Q: The site holds a tryptophan that lies against a leucine of the starting minibinder. The target is a ScbR family autoregulator-binding transcription factor from Streptomyces.

Target sequence: MKSPESTSAITQRTHKRGDQPVQSTSQPHASHQHTKESKPAKEPKEPKQERARRTRAQILQAAAEVFAERGYPGVSLQDVADRAAMTKGAVYHHYANKEALAVAVVHAHYDRWQPLVAEVRARQLPPLETMLAVLDATAEAFRSDTIVQAGARLQIERSLISTDLPRPYVGWQELLAGLATEAKAAGQLRADTNPHALARVVVAAFFGMQHISDMLTGRQDLIERYTEVRDAIFKGVTA

Starting binder, 74 residues: MSRTEEEVIASLKEFRNAVESGEKEITPETARNAYDKLILYGFTLKEFKENPDKFKSLTGLTLEEFVELIQSSR

Backbone model:
């Protein structure tokens, strides 16, 4: 009852070229081939600019890891090269020196913030809930994102690095003061709340807390300490 | 121009292109995202009020045009 339509044949082998019988010769196999030399996989050629961007990103991540672990003075370009599994010369090809690499890590840290804020704003929450969601997401970023961690440490050490770094803290103070102003206008905060003072307190407590958590436990207690700071501050100001 | 300003201008490329071409709609949302990028890089509203040409050089909009755009979402 079963039709064996299947098999006859194919050997397909391929055949098909002029002399197809040769290829279905099958033999196939790579039997005693010289195996100590593997043939490189045939891959589509990656555009030169994309390969350079990927390599720079790999170096940047390695740098963030060692900067977060050891701080700016404790890191050499050789340490970065070792972490990236590259030569020191390959690192120099993309970054002129340790300062340039640290500045790039700090810029990558600051690049994290606007997308995080935009994602929260897209939820269209009331202003206080927006402010709290931004802080919660920021705490999670400090717990889990090595670029965020490294940039924060490097900004503490900024006098050793460059005067051409983004100014720390003032942007967060301005964003949070705007949200606090909106929350107050919406009746979510006590009428005697000063939105700019609240923002300064939140920024000071947050960055102090994350620094202490880093120094004492490698941020293992970060979320617990953040929750304490958030609750203590916002219980005092919510209507 | 500082390295911070160069980085911000690069990250705002799509927004600046929309402003310059006039062929794409810039919305209150995209303007707010651009402003949040600026302040989170450490620029302040006070700085922009004192030097409006800097705001225009970074965004392609005057501060007045930006405020009007944000308020149009009301």
């Amino acid at each position: 009852m079963k039709s064996p339509e299947s098999t006859s044949a194919i050997t397909q082998r391929t055949h098909k070229r002029g002399d197809q019988p040769v290829q279905s010769t099958s033999q196939p196999h790579a039997s005693h081939q010289h195996t100590k030399e593997s043939k490189p996989a045939k891959e589509p050629k990656e555009p030169k600019q994309e390969r350079a961007r990927r390599t720079r990103a790999q170096i940047l991540q390695a740098a963030a890891e060692v900067f977060a672990e050891r701080g700016y003075p404790g890191v050499s370009l050789q340490d970065v090269a070792d972490r990236a599994a590259m030569t020191k010369g390959a690192v120099y090809h993309h970054y002129a020196n340790k300062e340039a690499l640290a500045v790039a890590v700090v810029h990558a840290h600051y690049d994290r913030w606007q997308p995080l804020v935009a994602e929260v704003r897209a939820r269209q929450l009331p202003p206080l809930e927006t402010m709290l969601a931004v802080l919660d997401a920021t705490a999670e970023a400090f717990r889990s994102d090595t670029i965020v961690q490294a940039g924060a440490r490097l900004q503490i050490e900024r006098s050793l690095i460059s005067t051409d770094l983004p100014r720390p803290y003032v942007g967060w103070q301005e964003l949070l003061a705007g949200l606090a102003t909106e929350a107050k206008a919406a009746g979510q905060l006590r009428a005697d709340t000063n939105p700019h003072a609240l923002a300064r307190v939140v920024v000071a407590a947050f960055f102090g807390m994350q620094h202490i958590s880093d120094m004492l436990t490698g941020r293992q207690d970060l979320i617990e300490r953040y929750t304490e700071v958030r609750d203590a501050i916002f219980k005092g100001v919510t209507a | 121009m500082s390295r911070t300003e160069e980085e911000v201008i690069a990250s705002l490329k799509e927004f600046r292109n929309a402003v310059e071409s006039g062929e794409k709609e810039i919305t209150p949302e995209t303007a707010r995202n651009a402003y949040d990028k600026l302040i989170l890089y450490g620029f302040t509203l006070k700085e922009f009020k004192e030097n409006p040409d800097k705001f225009k050089s970074l965004t392609g909009l005057t501060l007045e045009e930006f405020v009007e755009l944000i308020q149009s979402s009301r």

How do they fit together?

A: Every structure and binding effect here is computed, not measured. That tryptophan is the target's W172, which joins W113, Q114 and L175 around L40 on the binder's second helix. The binder's first helix lies by the target's H107 and its loop around P166. Each step changes binder residues in the template, the best design so far.

Q: If I introduce R3P/L40I/Y41V/E47T, does predicted binding go down?

A: Yes, it drops sharply, and no reliable complex emerges. In the template, R3 forms salt bridges with the target's E99 and D164, Y41 hydrogen-bonds to its H107 backbone and D111, and E47 pairs with its R167. The replacements cannot offer that chemistry, and isoleucine reshapes the contact at position 40. No single change can be blamed.

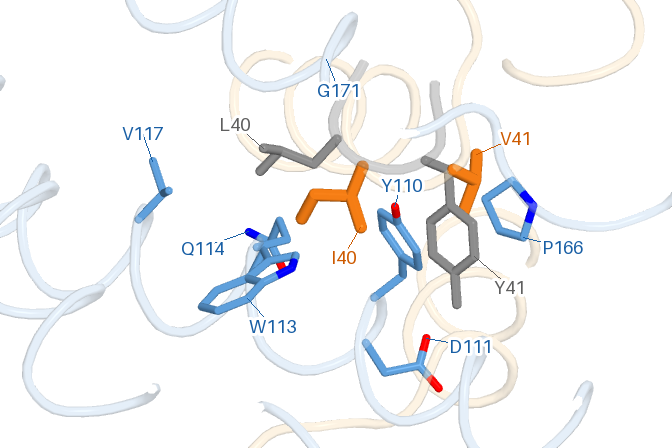
L40I and Y41V laid onto the template's pose near the target's Y110, D111 and W113, with old side chains gray, new ones orange and target residues blue. The close-ups each come from a single predicted structure, whose polar contacts are dashed; the description keeps to bonds found in a majority of the models.

Q: Statement: T4Q would impair recognition of the target. True?

A: True, predicted recognition is badly impaired. Q4 still rests against the target's P166, as threonine does, but L40 loses the target's Q114 and Y41 loses its bond to the H107 backbone. A longer polar side chain may sit poorly beside proline, though the contacts do not fully explain so large a loss.

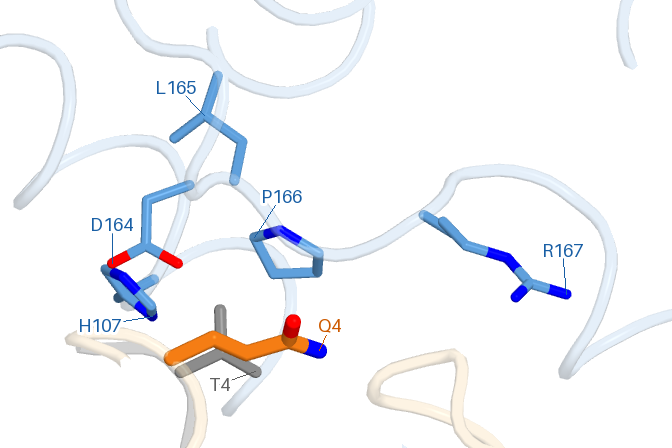
T4Q beside the target's D164, L165 and P166.

Q: Could you help me understand the effect of R3E/T4W/E7A/L45K on recognition?

A: Predicted recognition improves, and this becomes the template. Where T4 meets only P166, W4 spreads over the target's H107, D164, L165 and P166, a surface that plausibly suits a broad ring. A7 removes a negative charge near the target's D111, E3 gives up arginine's salt bridges, and K45 keeps the backbone hydrogen bond to the target's E174. As the binder resettles, L40 gains the target's V117 and T44 loosens from its V170. The credit belongs to the set.

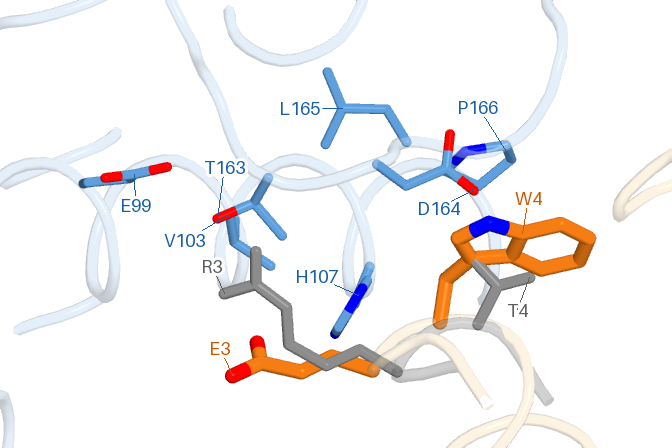
T4W and R3E near the target's H107, D164, L165 and P166.

Q: Is the interaction likely to be reinforced by D36W?

A: No, it is likely undermined. D36 forms a salt bridge with the target's R121, whereas W36 touches the target's S8, I10 and L175. The binder moves, and its R32 also parts from R121. The added surface apparently does not repay the lost charge pair.

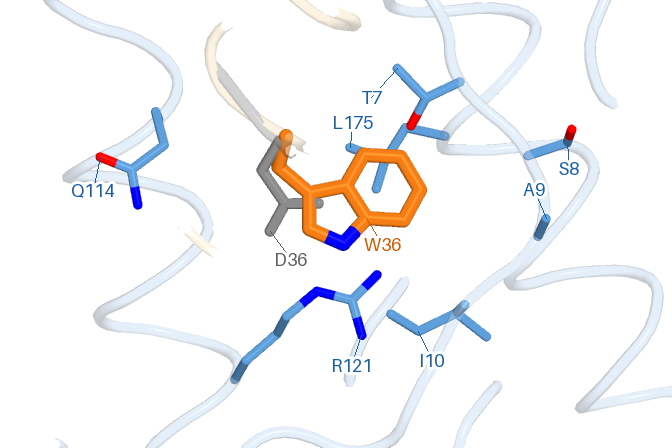
D36W, with the old binder laid onto the new pose, near the target's S8, I10, R121 and L175.

Q: So if I introduce R32Y/D36L/L40W/K45N, does modelled binding fall?

A: Yes, steeply, with no dependable placement of the binder. R32Y removes a positive charge beside the target's R121, but D36L removes the acid that pairs with it. Tryptophan may also be too bulky for the space L40 occupies between the target's W113 and W172. Position 45 bonds through its backbone, which asparagine could in principle still do.

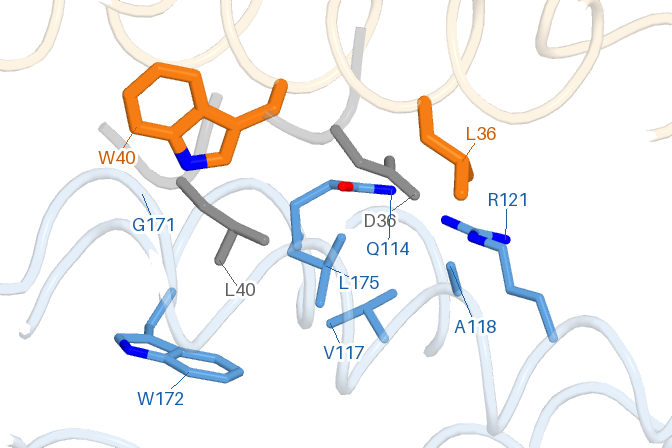
L40W and D36L laid onto the template's pose near the target's V117, R121 and W172.

Q: Statement: A7R would impair recognition. True?

A: Not true; recognition is predicted to improve, and the template now carries R7. Alanine only grazes the target's H107, while arginine lies along it and forms a salt bridge with the target's D111. E3 also settles against H107. The starting design has a glutamate here, acid facing acid, so a long, positive side chain seems the better complement.

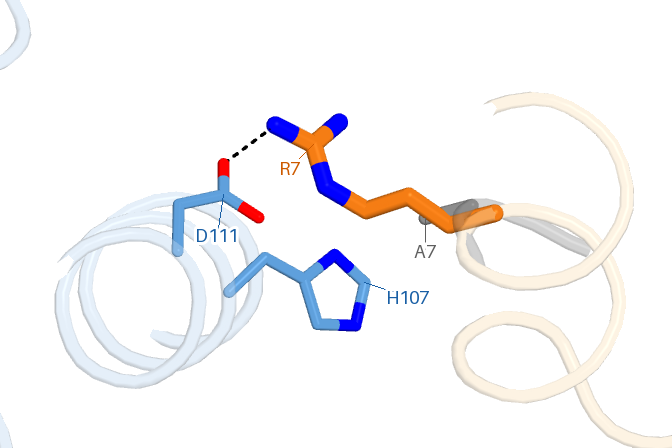
A7R with the target's H107 and D111.

Q: What does R7W/D36P/Y41S/K46Y do to recognition?

A: Predicted recognition suffers greatly, and the binder finds no convincing position. The changes remove R7's charge pair with the target's D111, D36's with its R121, and Y41's ring against its Y110. Proline may also disrupt the second helix. K46 only brushes the target's E174, so it has less to lose.

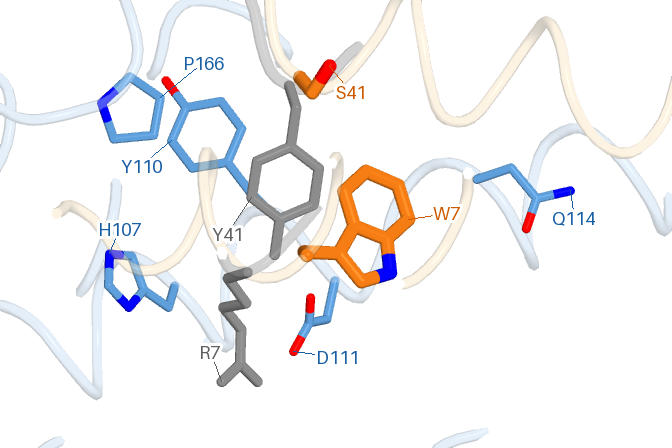
Y41S and R7W laid onto the template's pose near the target's H107, Y110 and D111.

Q: Is L40F likely to strengthen the interaction?

A: No, it likely weakens it. F40 keeps leucine's partners, the target's W113, Q114, V117 and W172, and adds G171. But the binder is displaced: N33 meets the target's Q114, while Y41 gains P166 and no longer nestles against D111. The rigid ring may fit less well than leucine despite touching more of the target.

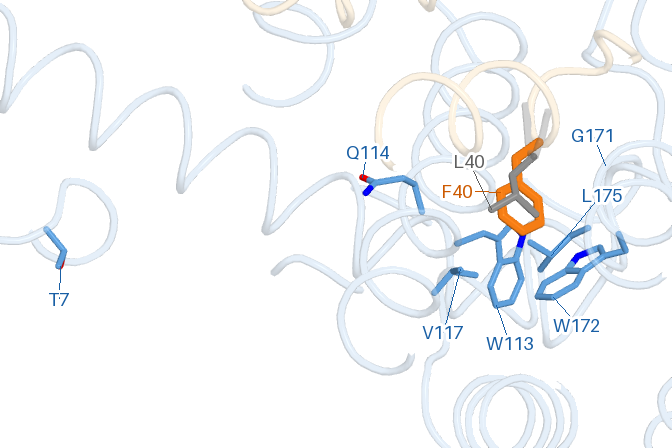
L40F among the target's W113, Q114, V117, G171 and W172.

Q: If I introduce W4Q, does predicted binding go down?

A: Yes, it drops. W4 covers the target's D164, L165 and P166, whereas Q4 holds no lasting contact, and the binder's S2 slips away from D164 too. Because this change comes alone, it supports the inference that the large ring anchors the first helix to that loop.

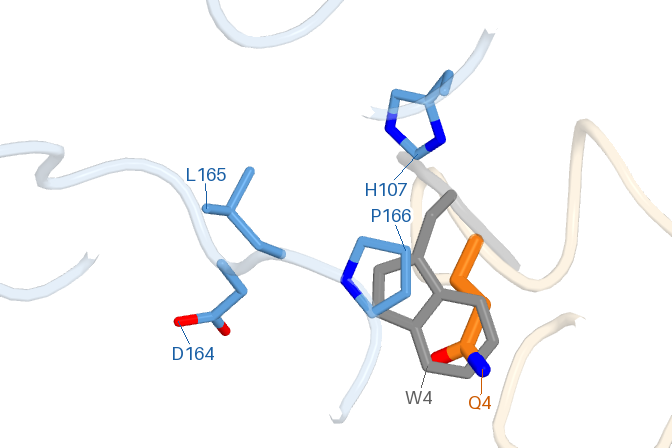
W4Q near the target's D164, L165 and P166.

Q: Statement: E47D would impair recognition. True?

A: Not true; predicted recognition stays about steady, and the template keeps E47. That glutamate has no persistent partner in the template, while D47 forms a salt bridge with the target's R167 as the binder adjusts. The new pair brings no clear gain, perhaps because water competes for charges at the rim of an interface.

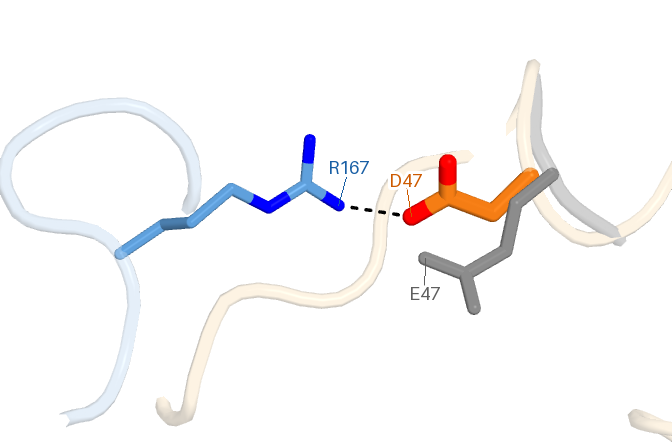
E47D with the target's R167.

Q: How does R7E/D36E/K37A/T44Y affect recognition?

A: It suffers heavily in the prediction, which yields no trustworthy complex. R7E puts an acid back opposite the target's D111, and K37A removes the side chain lying against its Q114. D36E keeps the charge facing the target's R121 but alters its reach, and T44Y adds bulk where threonine only skims the target. Their separate effects are unknown.

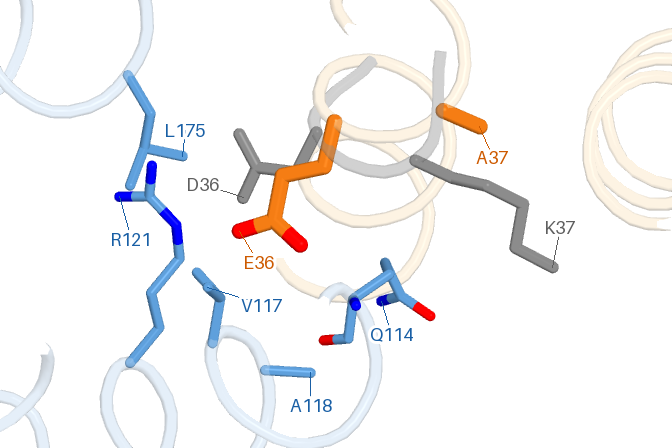
D36E and K37A laid onto the template's pose near the target's Q114 and R121.

Q: Is the interaction likely to be reinforced by E6K?

A: No, it is likely left much as it is, and E6 stays. Neither side chain keeps hold of the target, which may explain why reversing the charge matters little. Elsewhere, Y41 gains the target's P166, while E3 loses its contact with H107 and K45 its bond to E174.

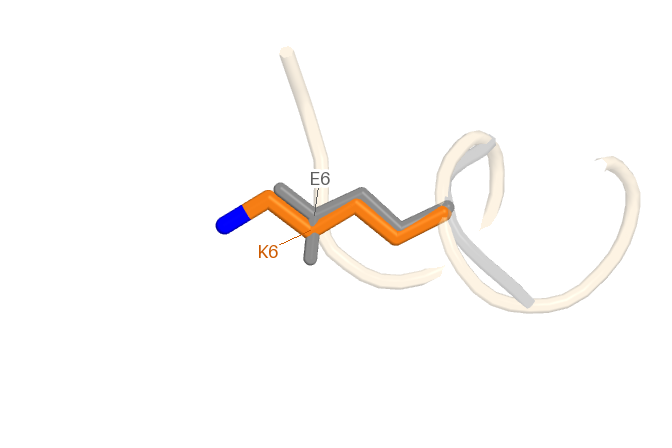
E6K, with no target residue close enough to be drawn.

Q: And with R7H/K37G/L40F/K46E, does computed binding go down?

A: Yes, by a lot. H7 still touches the target's H107, but has a hydrogen bond to D111 in place of arginine's salt bridge. G37 nearly loses the target's Q114, and glycine tends to loosen helices. E46 sets a negative charge near the target's E174, and F40, unfavorable alone, again reaches G171. Several losses probably add up.

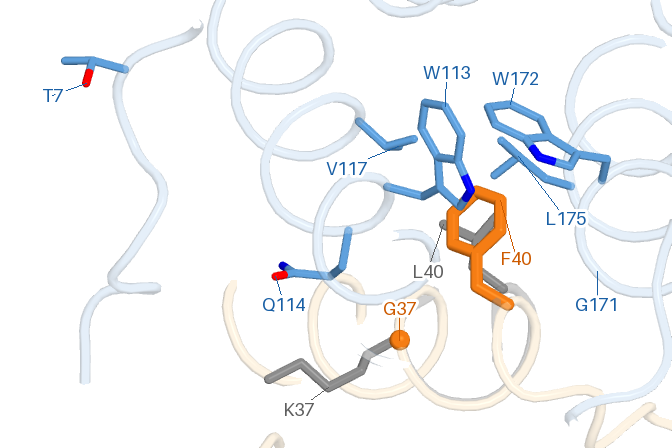
L40F and K37G near the target's W113, Q114 and W172.

Q: Statement: E3Q/K37N/L40E/K45H would impair recognition. True?

A: True, predicted recognition is severely impaired, and the docking becomes uncertain. L40E is a natural suspect, since burying a charge among the target's W113, V117 and W172 should be costly. But the template's contacts from E3 to H107, K37 to Q114 and K45 to E174 are also at stake.

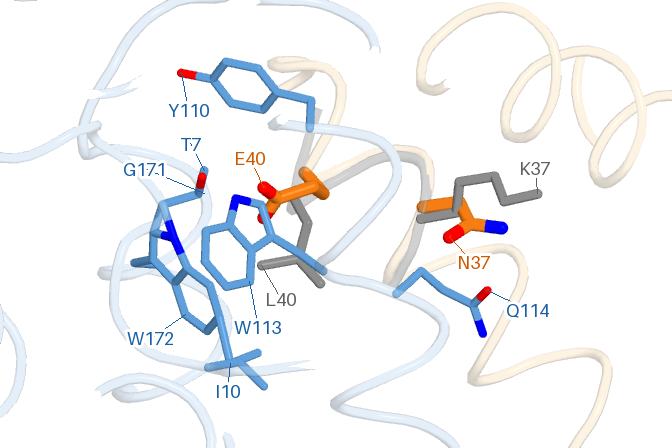
L40E and K37N laid onto the template's pose near the target's W113, Q114 and W172.

Q: Could you explain the effect of R7L/E29K/D36K/L40E on recognition?

A: Recognition is predicted to suffer badly, with no credible bound arrangement. L7 cannot pair with the target's D111, K36 would face the like charge of its R121, and E40 again brings an acid to a largely nonpolar patch. E29 has no regular contact to lose. Any of the first three could contribute.

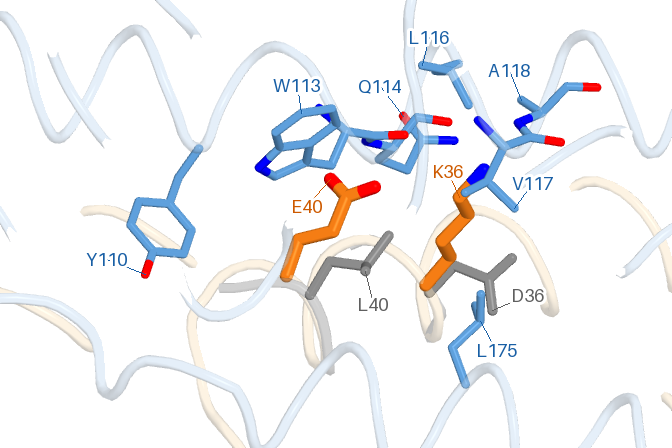
L40E and D36K laid onto the template's pose near the target's W113, Q114 and V117.

Q: Is T44L likely to reinforce the interaction?

A: No, it is likely undermined severely, leaving no well-defined complex. T44 only lightly touches the target's R167, V170 and E174, so the contacts do not explain this. It sits in the loop just before the binder's third helix, where threonine can cap a helix and leucine cannot, so the cause may lie in the binder's own fold.

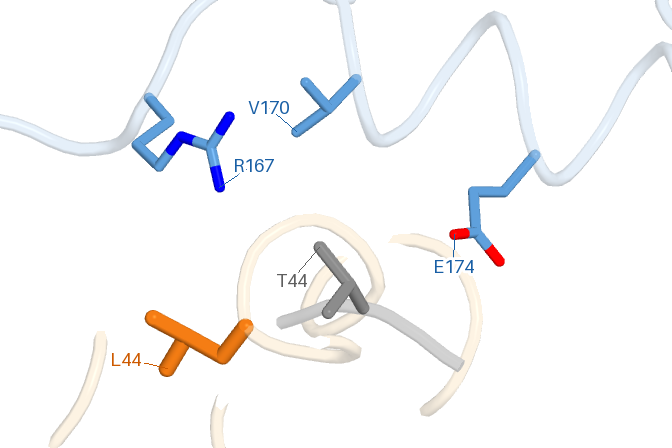
T44L laid onto the template's pose near the target's R167, V170 and E174.

Q: Which design comes out best, and what does this target want?

A: The best carries R3E/T4W/E7R/L45K relative to the start, and its interface is predicted with confidence.

Final binder: MSEWEERVIASLKEFRNAVESGEKEITPETARNAYDKLILYGFTKKEFKENPDKFKSLTGLTLEEFVELIQSSR

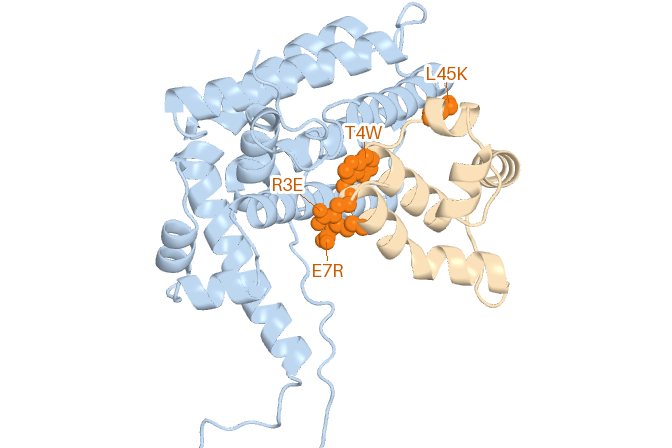
The whole final complex, with the target pale blue, the binder pale orange and side chains that differ from the start as orange spheres.

The predictions favor a broad aromatic ring at binder position 4, over the target's D164, L165 and P166, and a long positive side chain at 7, along H107 and paired with D111. They favor aspartate at 36 opposite the target's R121, and leucine at 40 against its W113, Q114, V117 and W172. The best design also keeps Y41 against the target's Y110 and D111, and K37 against Q114, though neither is changed alone. Position 45 contributes through its backbone, while the changes at 6 and 47 make little difference.

The predictions argue against glutamine at 4, tryptophan at 36, phenylalanine at 40 and leucine at 44. With less certainty, because these come only in combinations, they also disfavor a charge at 40 and like charges facing the target's D111, R121 or E174.